Side-chain requirements of an antibody Fv modelled against a tautomerase

The binder covers a loop near the N-terminus of the tautomerase and the face of the helix that follows it. This surface is charged and polar, with small alanine side chains set along the helix. All structures and outcomes described here are computational predictions, not experimental measurements.

Target sequence: MPYVKVEITRDGTTQAQKEALIQAITDALSDILGKDPEKTFVTIAEINLTDWGIGGQSIAARRTPS

Starting Fv: VH: QVQLQQPGAELVMPGASVKLSCKASGYTFTNSTMHWVKQRPGEGLEWIGEIVASRGVTNDNQKFKGKATLTVDKSSSTAYMQLSSLTSEDSAVYYCARLGFDEGTGGFIDYWGQGTSVTVSS VL: DIQMTQSPSSLSASLGGKVTITCKASQDIDNFLAWYQHKPGKGPRLLIHYASTLYPGIPSRFSGSGSGRDYSFSISNLEPVDIATYYCLQLYSDFTFGAGTKLELK

Co-folded model of the target and the binder:
Amino acid sequence: MPYVKVEITRDGTTQAQKEALIQAITDALSDILGKDPEKTFVTIAEINLTDWGIGGQSIAARRTPS
Amino acid sequence: QVQLQQPGAELVMPGASVKLSCKASGYTFTNSTMHWVKQRPGEGLEWIGEIVASRGVTNDNQKFKGKATLTVDKSSSTAYMQLSSLTSEDSAVYYCARLGFDEGTGGFIDYWGQGTSVTVSS
Amino acid sequence: DIQMTQSPSSLSASLGGKVTITCKASQDIDNFLAWYQHKPGKGPRLLIHYASTLYPGIPSRFSGSGSGRDYSFSISNLEPVDIATYYCLQLYSDFTFGAGTKLELK
């Protein structure tokens, strides 16, 4: 049974976008691998900008002007 | 050159329905959501709902459930809002607006149409 | 639903002056707040996003600040073109506009 975890930043993703993302991932698994959508599980976790690092610096720090 | 083109005005009868259009250009229509906003004369802005252009998934303000129905036509890059059972309370300017998806502006509404003025005649 | 309380509802100011508009959210909105300028006959214009970040092309005399529930927007060195109605918008959970602030010239 497929289980997909999506981790994205908390950066303005709307509820409609999350719903559409779950639908699209489920469809891909059905279309490509023949997996039953009713037995396909998708979770979305949003990570705070202070907790997502790129090149040793958080996204929050990268966006703060000095 | 992002543009959201709306008709300027619609005159409609009470009890009828109207379907408002919003034609997008200057960006990949299916990469974003389209939002709709109402403004009655002399009043502020009120969010109606949103639709994900790629898949047609909606999230609507509860106040507009049963009043507004959001759809898209991907082939023409056009979003639609149908208003049903029109009353004088529906007389307003209606804007479409896109959710930004460019780096640095993602998650914020960044471009708006000019609005369609809907007048429900008595 | 998140309520946005915008103050004041209107204000008058002199050219070259400074004005400040506030929005208070009914809960923390984690800087998911934008400020818009709206002139009659036109669509609203994004000025500031993520509470304090100027949208590209917006003059630096516009500024935003705040966090949590309390947010402020200021225009310094006022120009005639700044006459408009200004709105805050929270985008943390669904979308809620403040009631608007009409700016008039003395």
């Amino acid at each position: 049974m497929p289980y997909v975890k999506v981790e994205i930043t908390r950066d303005g993703t709307t509820q409609a976008q999350k719903e559409a993302l779950i639908q699209a991932i489920t469809d891909a698994l059905s279309d490509i691998l023949g997996k039953d959508p009713e037995k396909t599980f998708v979770t979305i976790a949003e990570i705070n900008l202070t907790d997502w690092g790129i090149g040793g610096q958080s996204i929050a720090a990268r966006r703060t002007p000095s | 050159q992002v543009q959201l083109q709306q008709p300027g005005a619609e005159l409609v009868m009470p009890g009828a329905s109207v379907k408002l259009s919003c034609k997008a250009s200057g960006y990949t229509f299916t990469n974003s959501t389209m939002h709709w906003v109402k403004q009655r004369p002399g009043e502020g802005l009120e969010w109606i709902g949103e639709i994900v252009a790629s898949r047609g998934v909606t999230n609507d303000n509860q106040k507009f459930k049963g009043k507004a129905t959001l759809t898209v036509d991907k082939s023409s890059s056009t979003a639609y809002m149908q208003l049903s059972s029109l009353t004088s309370e529906d007389s307003a300017v209606y804007y479409c607006a896109r959710l930004g998806f460019d780096e640095g502006t993602g998650g914020f509404i960044d471009y708006w149409g000019q609005g369609t003025s809907v007048t429900v005649s008595s | 639903d998140i309520q946005m309380t915008q103050s004041p509802s209107s204000l008058s100011a002199s050219l070259g002056g400074k004005v400040t508009i506030t929005c208070k959210a009914s809960q923390d909105i984690d800087n998911f707040l934008a400020w818009y300028q709206h002139k009659p006959g036109k669509g609203p214009r994004l000025l500031i996003h993520y509470a304090s970040t100027l949208y590209p092309g917006i003059p630096s005399r516009f500024s935003g600040s705040g966090s949590g529930r309390d947010y402020s927007f200021s225009i310094s060195n006022l120009e005639p073109v700044d006459i408009a109605t200004y709105y805050c918008l929270q985008l943390y959970s669904d979308f809620t506009f403040g009631a608007g602030t009409k700016l008039e010239l003395k």

Heavy- and light-chain residues carry the prefixes H: and L: and are numbered sequentially along each chain; target residues have no prefix. In the starting model, CDR-H2 lies along the helix, with H:V52 and H:V57 over A16 and A20 and H:R55 in a salt bridge with D27. H:E50 hydrogen-bonds to T14, and L:F32 covers the loop at R10, D11 and G12. Each mutant is compared with the parent, the best design up to that point.

H:V52->I + H:G106->N + L:F32->Y is strongly disfavored by the calculation. In the parent, H:V52 rests against A16, Q17 and A20, H:G106 grazes D11 and L:F32 lies over the loop. All three replacements are larger, so crowding is possible, but the mutant yields no reliable model of the complex and the cause cannot be located.

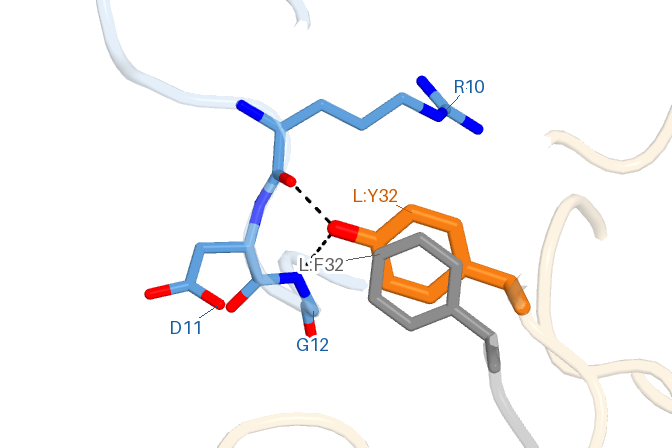
L:F32->Y beside R10, D11 and G12, with the old side chain in gray, the new one in orange and target residues in blue. Here and below, any dashes link polar atoms that lie close in one sampled model; the description keeps to bonds found in a majority of the models.

With H:G107->T in CDR-H3, predicted affinity increases. The glycine only brushes D11 and G12, whereas threonine hydrogen-bonds to the D11 backbone and sits against G12. A short hydroxyl-bearing side chain seems well suited to this exposed main chain. Elsewhere, H:T33 exchanges its packing against Q17 for a hydrogen bond, H:F101 meets D11, and the H:E103 backbone bonds to R63. This mutant becomes the parent.

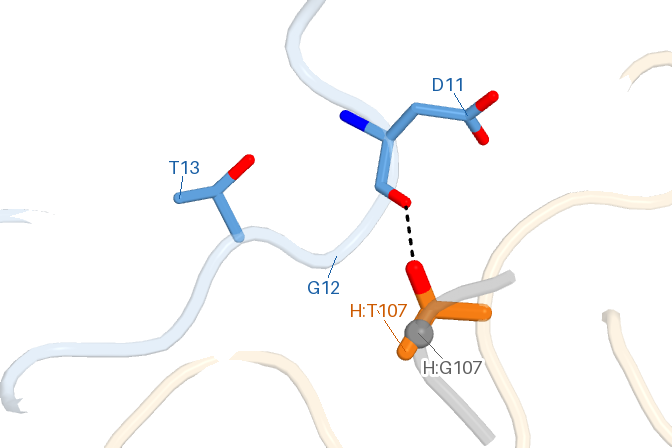
H:G107->T with D11, G12 and T13.

Predicted affinity is far lower for H:V52->L + H:R55->Q + H:F101->L. The mutations reshape the side chain over A16 and A20, remove the charge that pairs with D27, and replace the ring touching D11. No binding mode is predicted with confidence, so their separate effects are unknown.

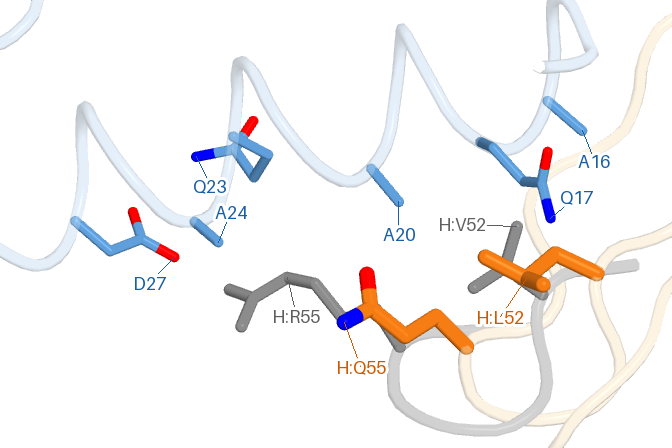
H:V52->L and H:R55->Q with A16, Q17, A20, Q23, A24 and D27.

H:G56->A leaves predicted affinity essentially unchanged. Neither residue makes lasting contact with the target, and this part of CDR-H2 appears to accommodate the methyl group without benefit. The parent is kept.

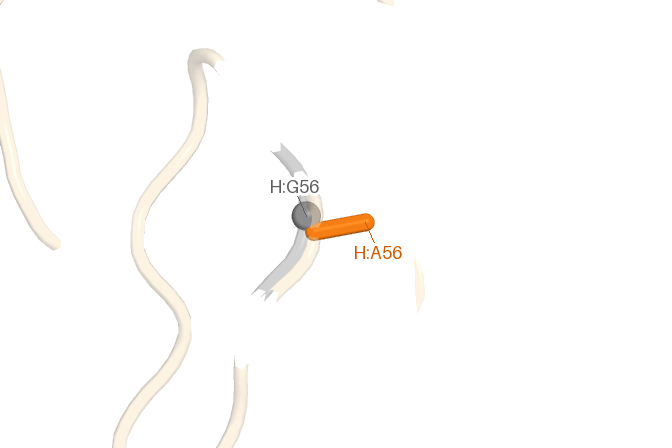
H:G56->A, with no target residue near enough to be drawn.

The calculation favors L:F32->I + L:Y92->D + L:S93->G. Isoleucine covers the same loop residues as phenylalanine, so a ring is not required there. At L:92 in CDR-L3, a tyrosine that lay against R10 and hydrogen-bonded to it gives way to an aspartate that forms a salt bridge. L:G93 comes lightly against T13, T14 and Q15, where serine had no persistent contact. R10 also gains a hydrogen bond from the L:D28 backbone and a contact with L:D30. Charge pairing with R10 is a plausible source of the gain, although no mutation is tested alone. All three are carried forward.

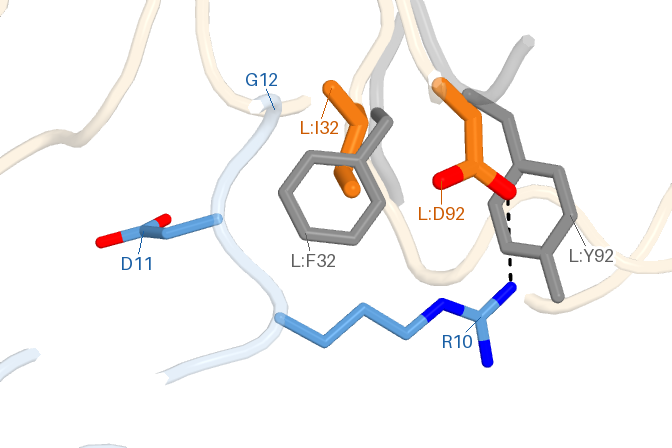
L:F32->I and L:Y92->D with R10, D11 and G12.

For H:R55->Y + L:D30->S + L:F95->P, predicted affinity is higher. Tyrosine lies across A20, Q23 and A24 as arginine did, but a hydrogen bond to D27 replaces the salt bridge and the bond to Q23 disappears. A flat ring may suit the shallow surface formed by these alanines. The light-chain mutations both reduce contact: L:S30 only skims R10, and L:P95 loses the phenylalanine's faint touch on T14. H:T107 adds a main-chain hydrogen bond with D11, while H:E50 loses a bond to the A16 backbone and H:F101 loosens from D11. The gain belongs to the set, which becomes the new parent.

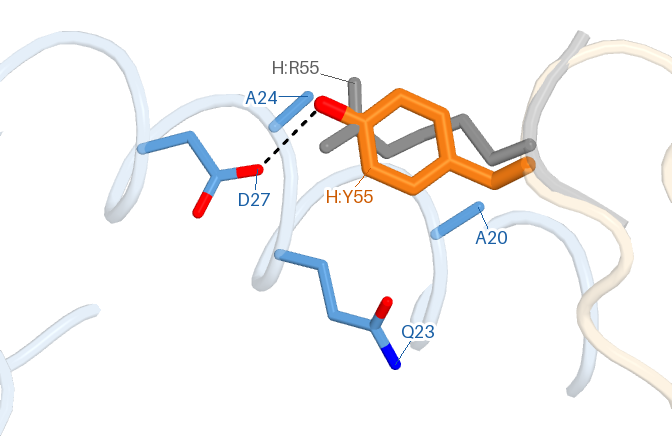
H:R55->Y with A20, Q23, A24 and D27.

Predicted affinity decreases sharply with H:Y55->R + H:G104->L + L:D92->Y. Arginine recovers its bonds to Q23 and D27, while L:Y92 hydrogen-bonds to R10 in place of the salt bridge, and the L:D28 bond to R10 is lost. H:L104 keeps the backbone bond to R63 that glycine makes. The two reversions may undo earlier gains, but the leucine could also contribute.

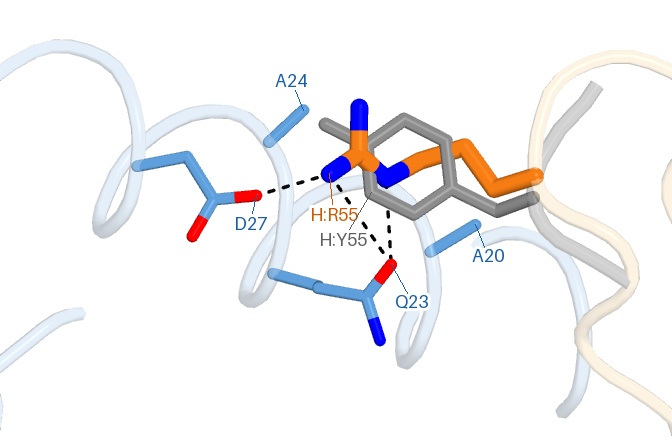
H:Y55->R with A20, Q23, A24 and D27.

The single mutation L:I32->H gives a much lower predicted affinity. In the parent, isoleucine covers D11 and G12. Histidine retains the D11 contact and hydrogen-bonds to the R10 backbone, but leaves G12, whose backbone now bonds to H:T107. The new bonds evidently do not compensate, which suggests that nonpolar cover of the loop is worth more here than polar contact.

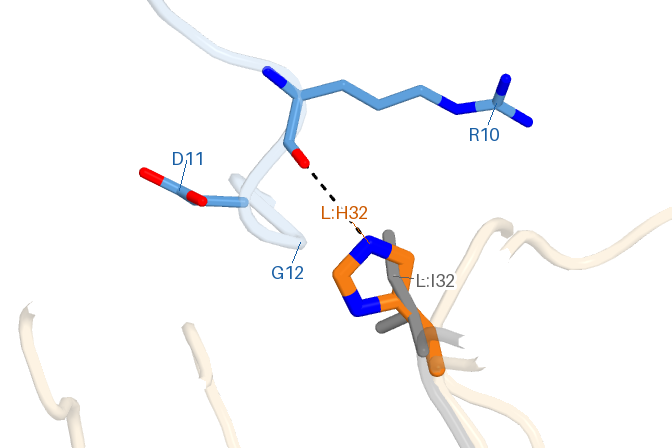
L:I32->H with R10, D11 and G12.

H:N59->H + H:G106->E + H:T107->R is heavily disfavored by the calculation. Histidine touches Q15 and A16 as asparagine does. H:R107 forms a salt bridge with D11 and a hydrogen bond to T13, but gives up the threonine's bonds to the D11 backbone. H:E106 places a negative charge near D11, and H:E103 and H:G104 lose their backbone bonds to R63. Repulsion and the loss of main-chain bonding probably outweigh the new ion pair.

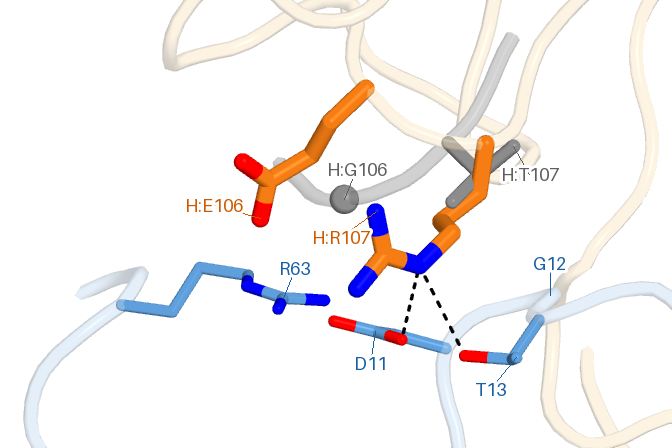
H:T107->R and H:G106->E with D11, G12, T13 and R63.

H:V57->P + H:F101->Y + H:G106->P lowers predicted affinity greatly. In the parent, H:V57 lies against A16, E19 and A20, and the other two residues touch the target only lightly. Proline restricts the backbone and removes an amide hydrogen, so either CDR may be distorted, but the modelled complex is too uncertain to show this.

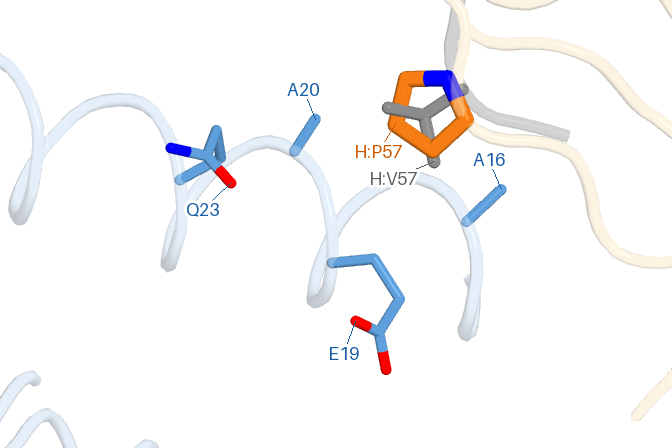
H:V57->P with A16, E19, A20 and Q23.

With H:Y55->I + H:N59->H + H:G104->D, predicted affinity falls steeply. Isoleucine reaches only A20, abandoning Q23, A24 and the hydrogen bond to D27, and H:V57 loses A16. H:H59 and H:D104 preserve the contacts of the residues they replace. The shorter reach along the helix is the most visible defect, though it is not isolated.

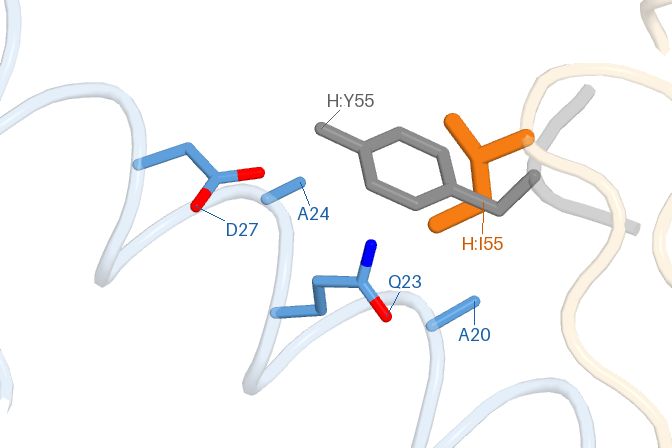
H:Y55->I with A20, Q23, A24 and D27.

The calculation is indifferent to L:S30->T in CDR-L1. Threonine lies more fully against R10 than serine does, but the added contact brings no evident advantage, and serine is retained.

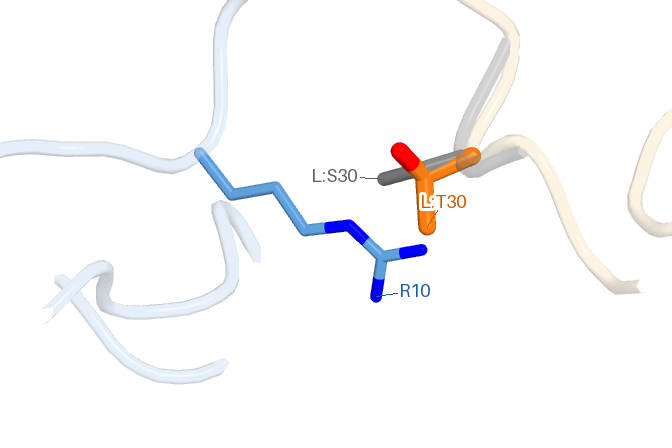
L:S30->T with R10.

H:G106->L causes a large decrease in predicted affinity. Leucine presses against D11 and R63, which glycine scarcely reaches, while the H:T33 bond to Q17, the H:N59 contact with Q15 and the H:E103 bond to R63 all disappear. Losses this widespread suggest that the side chain shifts the binder, or that CDR-H3 needs the backbone freedom of glycine. Either reading fits the poor predictions for the mutants carrying asparagine, glutamate or proline here.

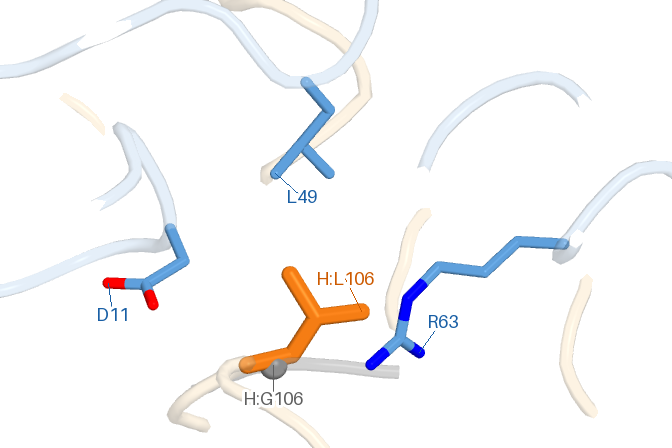
H:G106->L with D11, L49 and R63.

For H:G104->E + L:Y50->Q + L:D92->F, predicted affinity is much lower. The L:Y50 ring in CDR-L2 rests against L49 and R63, whereas glutamine makes only glancing contact with them and with D11. L:F92 touches R10 but cannot pair with its charge, and L:D28 loses its bond to R10. H:E104 keeps the backbone bond to R63 and H:F101 regains D11, but H:T107 loses its main-chain bond with D11. Weakening at several sites probably accounts for the result.

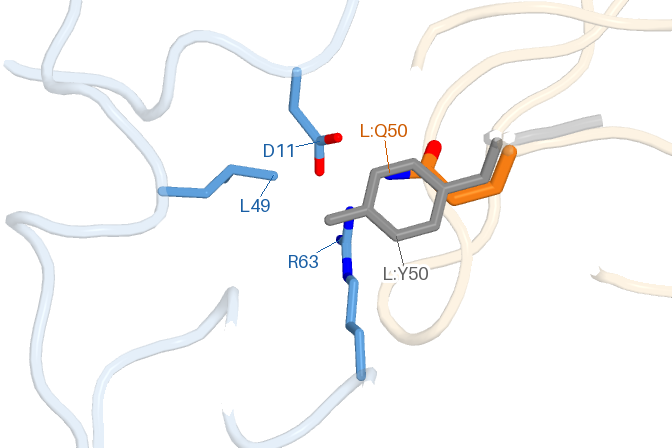
L:Y50->Q with D11, L49 and R63.

H:V57->I makes no appreciable difference to predicted affinity. Isoleucine keeps E19 and A20 while losing A16, so either β-branched side chain appears to serve on this part of the helix. Valine stays in the parent.

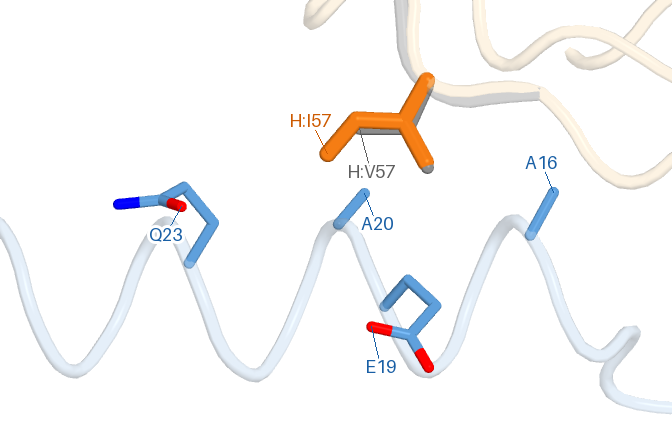
H:V57->I with A16, E19, A20 and Q23.

The calculation strongly disfavors H:T58->P + H:G104->Y + H:G106->V. Proline grazes A16 as threonine does. H:Y104 exchanges the backbone bond to R63 for side-chain contact with I54, I59 and R63, and H:V106 moves against D11. H:D102 gains a salt bridge with R63, and H:T105 bonds to T9 and D11. On the helix, however, H:T33 loses its bond to Q17, H:V57 loses E19 and H:N59 loses Q15. As with leucine at H:106, a bulkier CDR-H3 may gain local contact at the expense of the fit on the helix.

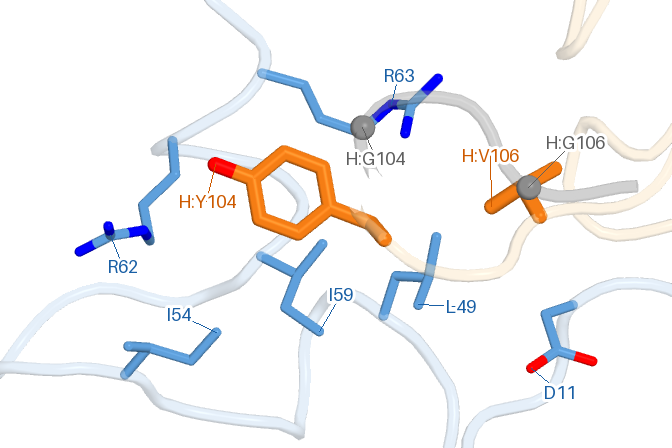
H:G104->Y and H:G106->V with D11, L49, I54, I59, R62 and R63.

Predicted affinity decreases with H:E50->S. Glutamate hydrogen-bonds to T14 and lies against T14 and A16, whereas serine only brushes A16. H:T107 also loses its main-chain bond with D11. New contacts of H:T33 with Q17 and H:F101 with D11, and a salt bridge from L:D28 to R10, do not make up the difference. Serine is probably too short to hold the junction of loop and helix.

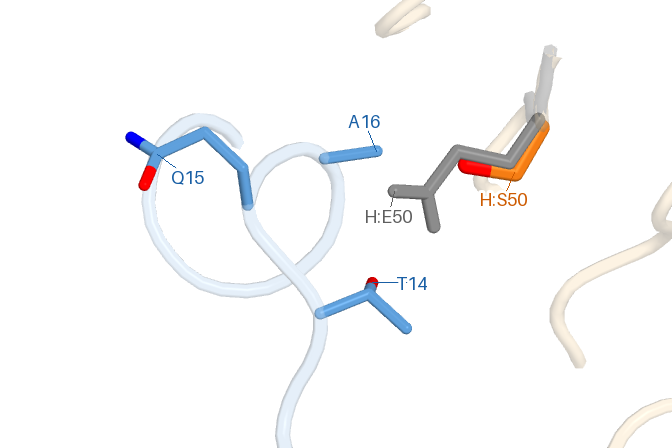
H:E50->S with T14, Q15 and A16.

The best design overall carries H:R55->Y + H:G107->T + L:D30->S + L:F32->I + L:Y92->D + L:S93->G + L:F95->P. Its interface is modelled with confidence, and its predicted affinity is far higher than that of the starting Fv.

Final Fv: VH: QVQLQQPGAELVMPGASVKLSCKASGYTFTNSTMHWVKQRPGEGLEWIGEIVASYGVTNDNQKFKGKATLTVDKSSSTAYMQLSSLTSEDSAVYYCARLGFDEGTGTFIDYWGQGTSVTVSS VL: DIQMTQSPSSLSASLGGKVTITCKASQDISNILAWYQHKPGKGPRLLIHYASTLYPGIPSRFSGSGSGRDYSFSISNLEPVDIATYYCLQLDGDPTFGAGTKLELK

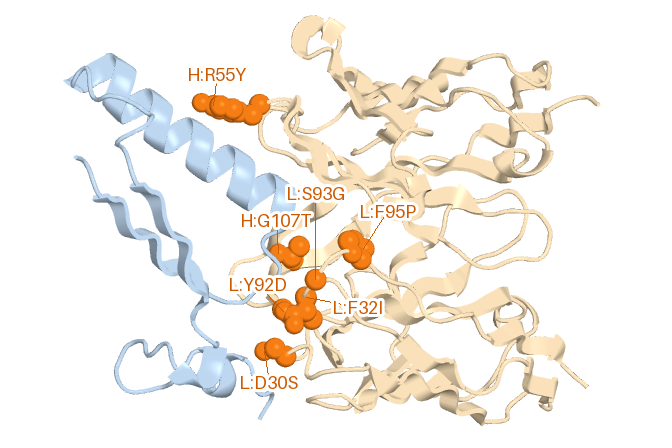
The whole final complex, with the target in pale blue, the binder in pale orange and side chains that differ from the start as orange spheres.

Against this target, the predictions favor a binder that holds the loop and the helix together. The best-isolated preferences lie on the loop: threonine at H:107 to bond to the D11 backbone, a nonpolar residue such as isoleucine at L:32 over G12, and glutamate at H:50 to reach T14. Grouped mutations also point to aspartate at L:92 opposite R10, tyrosine at H:55 spanning A20 to D27, and tyrosine at L:50 against L49 and R63. The helix alanines are covered by valine at H:52 and by valine or isoleucine at H:57.

The predictions favor keeping glycine at H:106 and, less certainly, at H:104, which is only ever changed alongside other positions. They argue against bulk in this part of CDR-H3, a negative charge beside D11, histidine at L:32 and a short side chain at H:50, even when such changes bring new hydrogen bonds or salt bridges.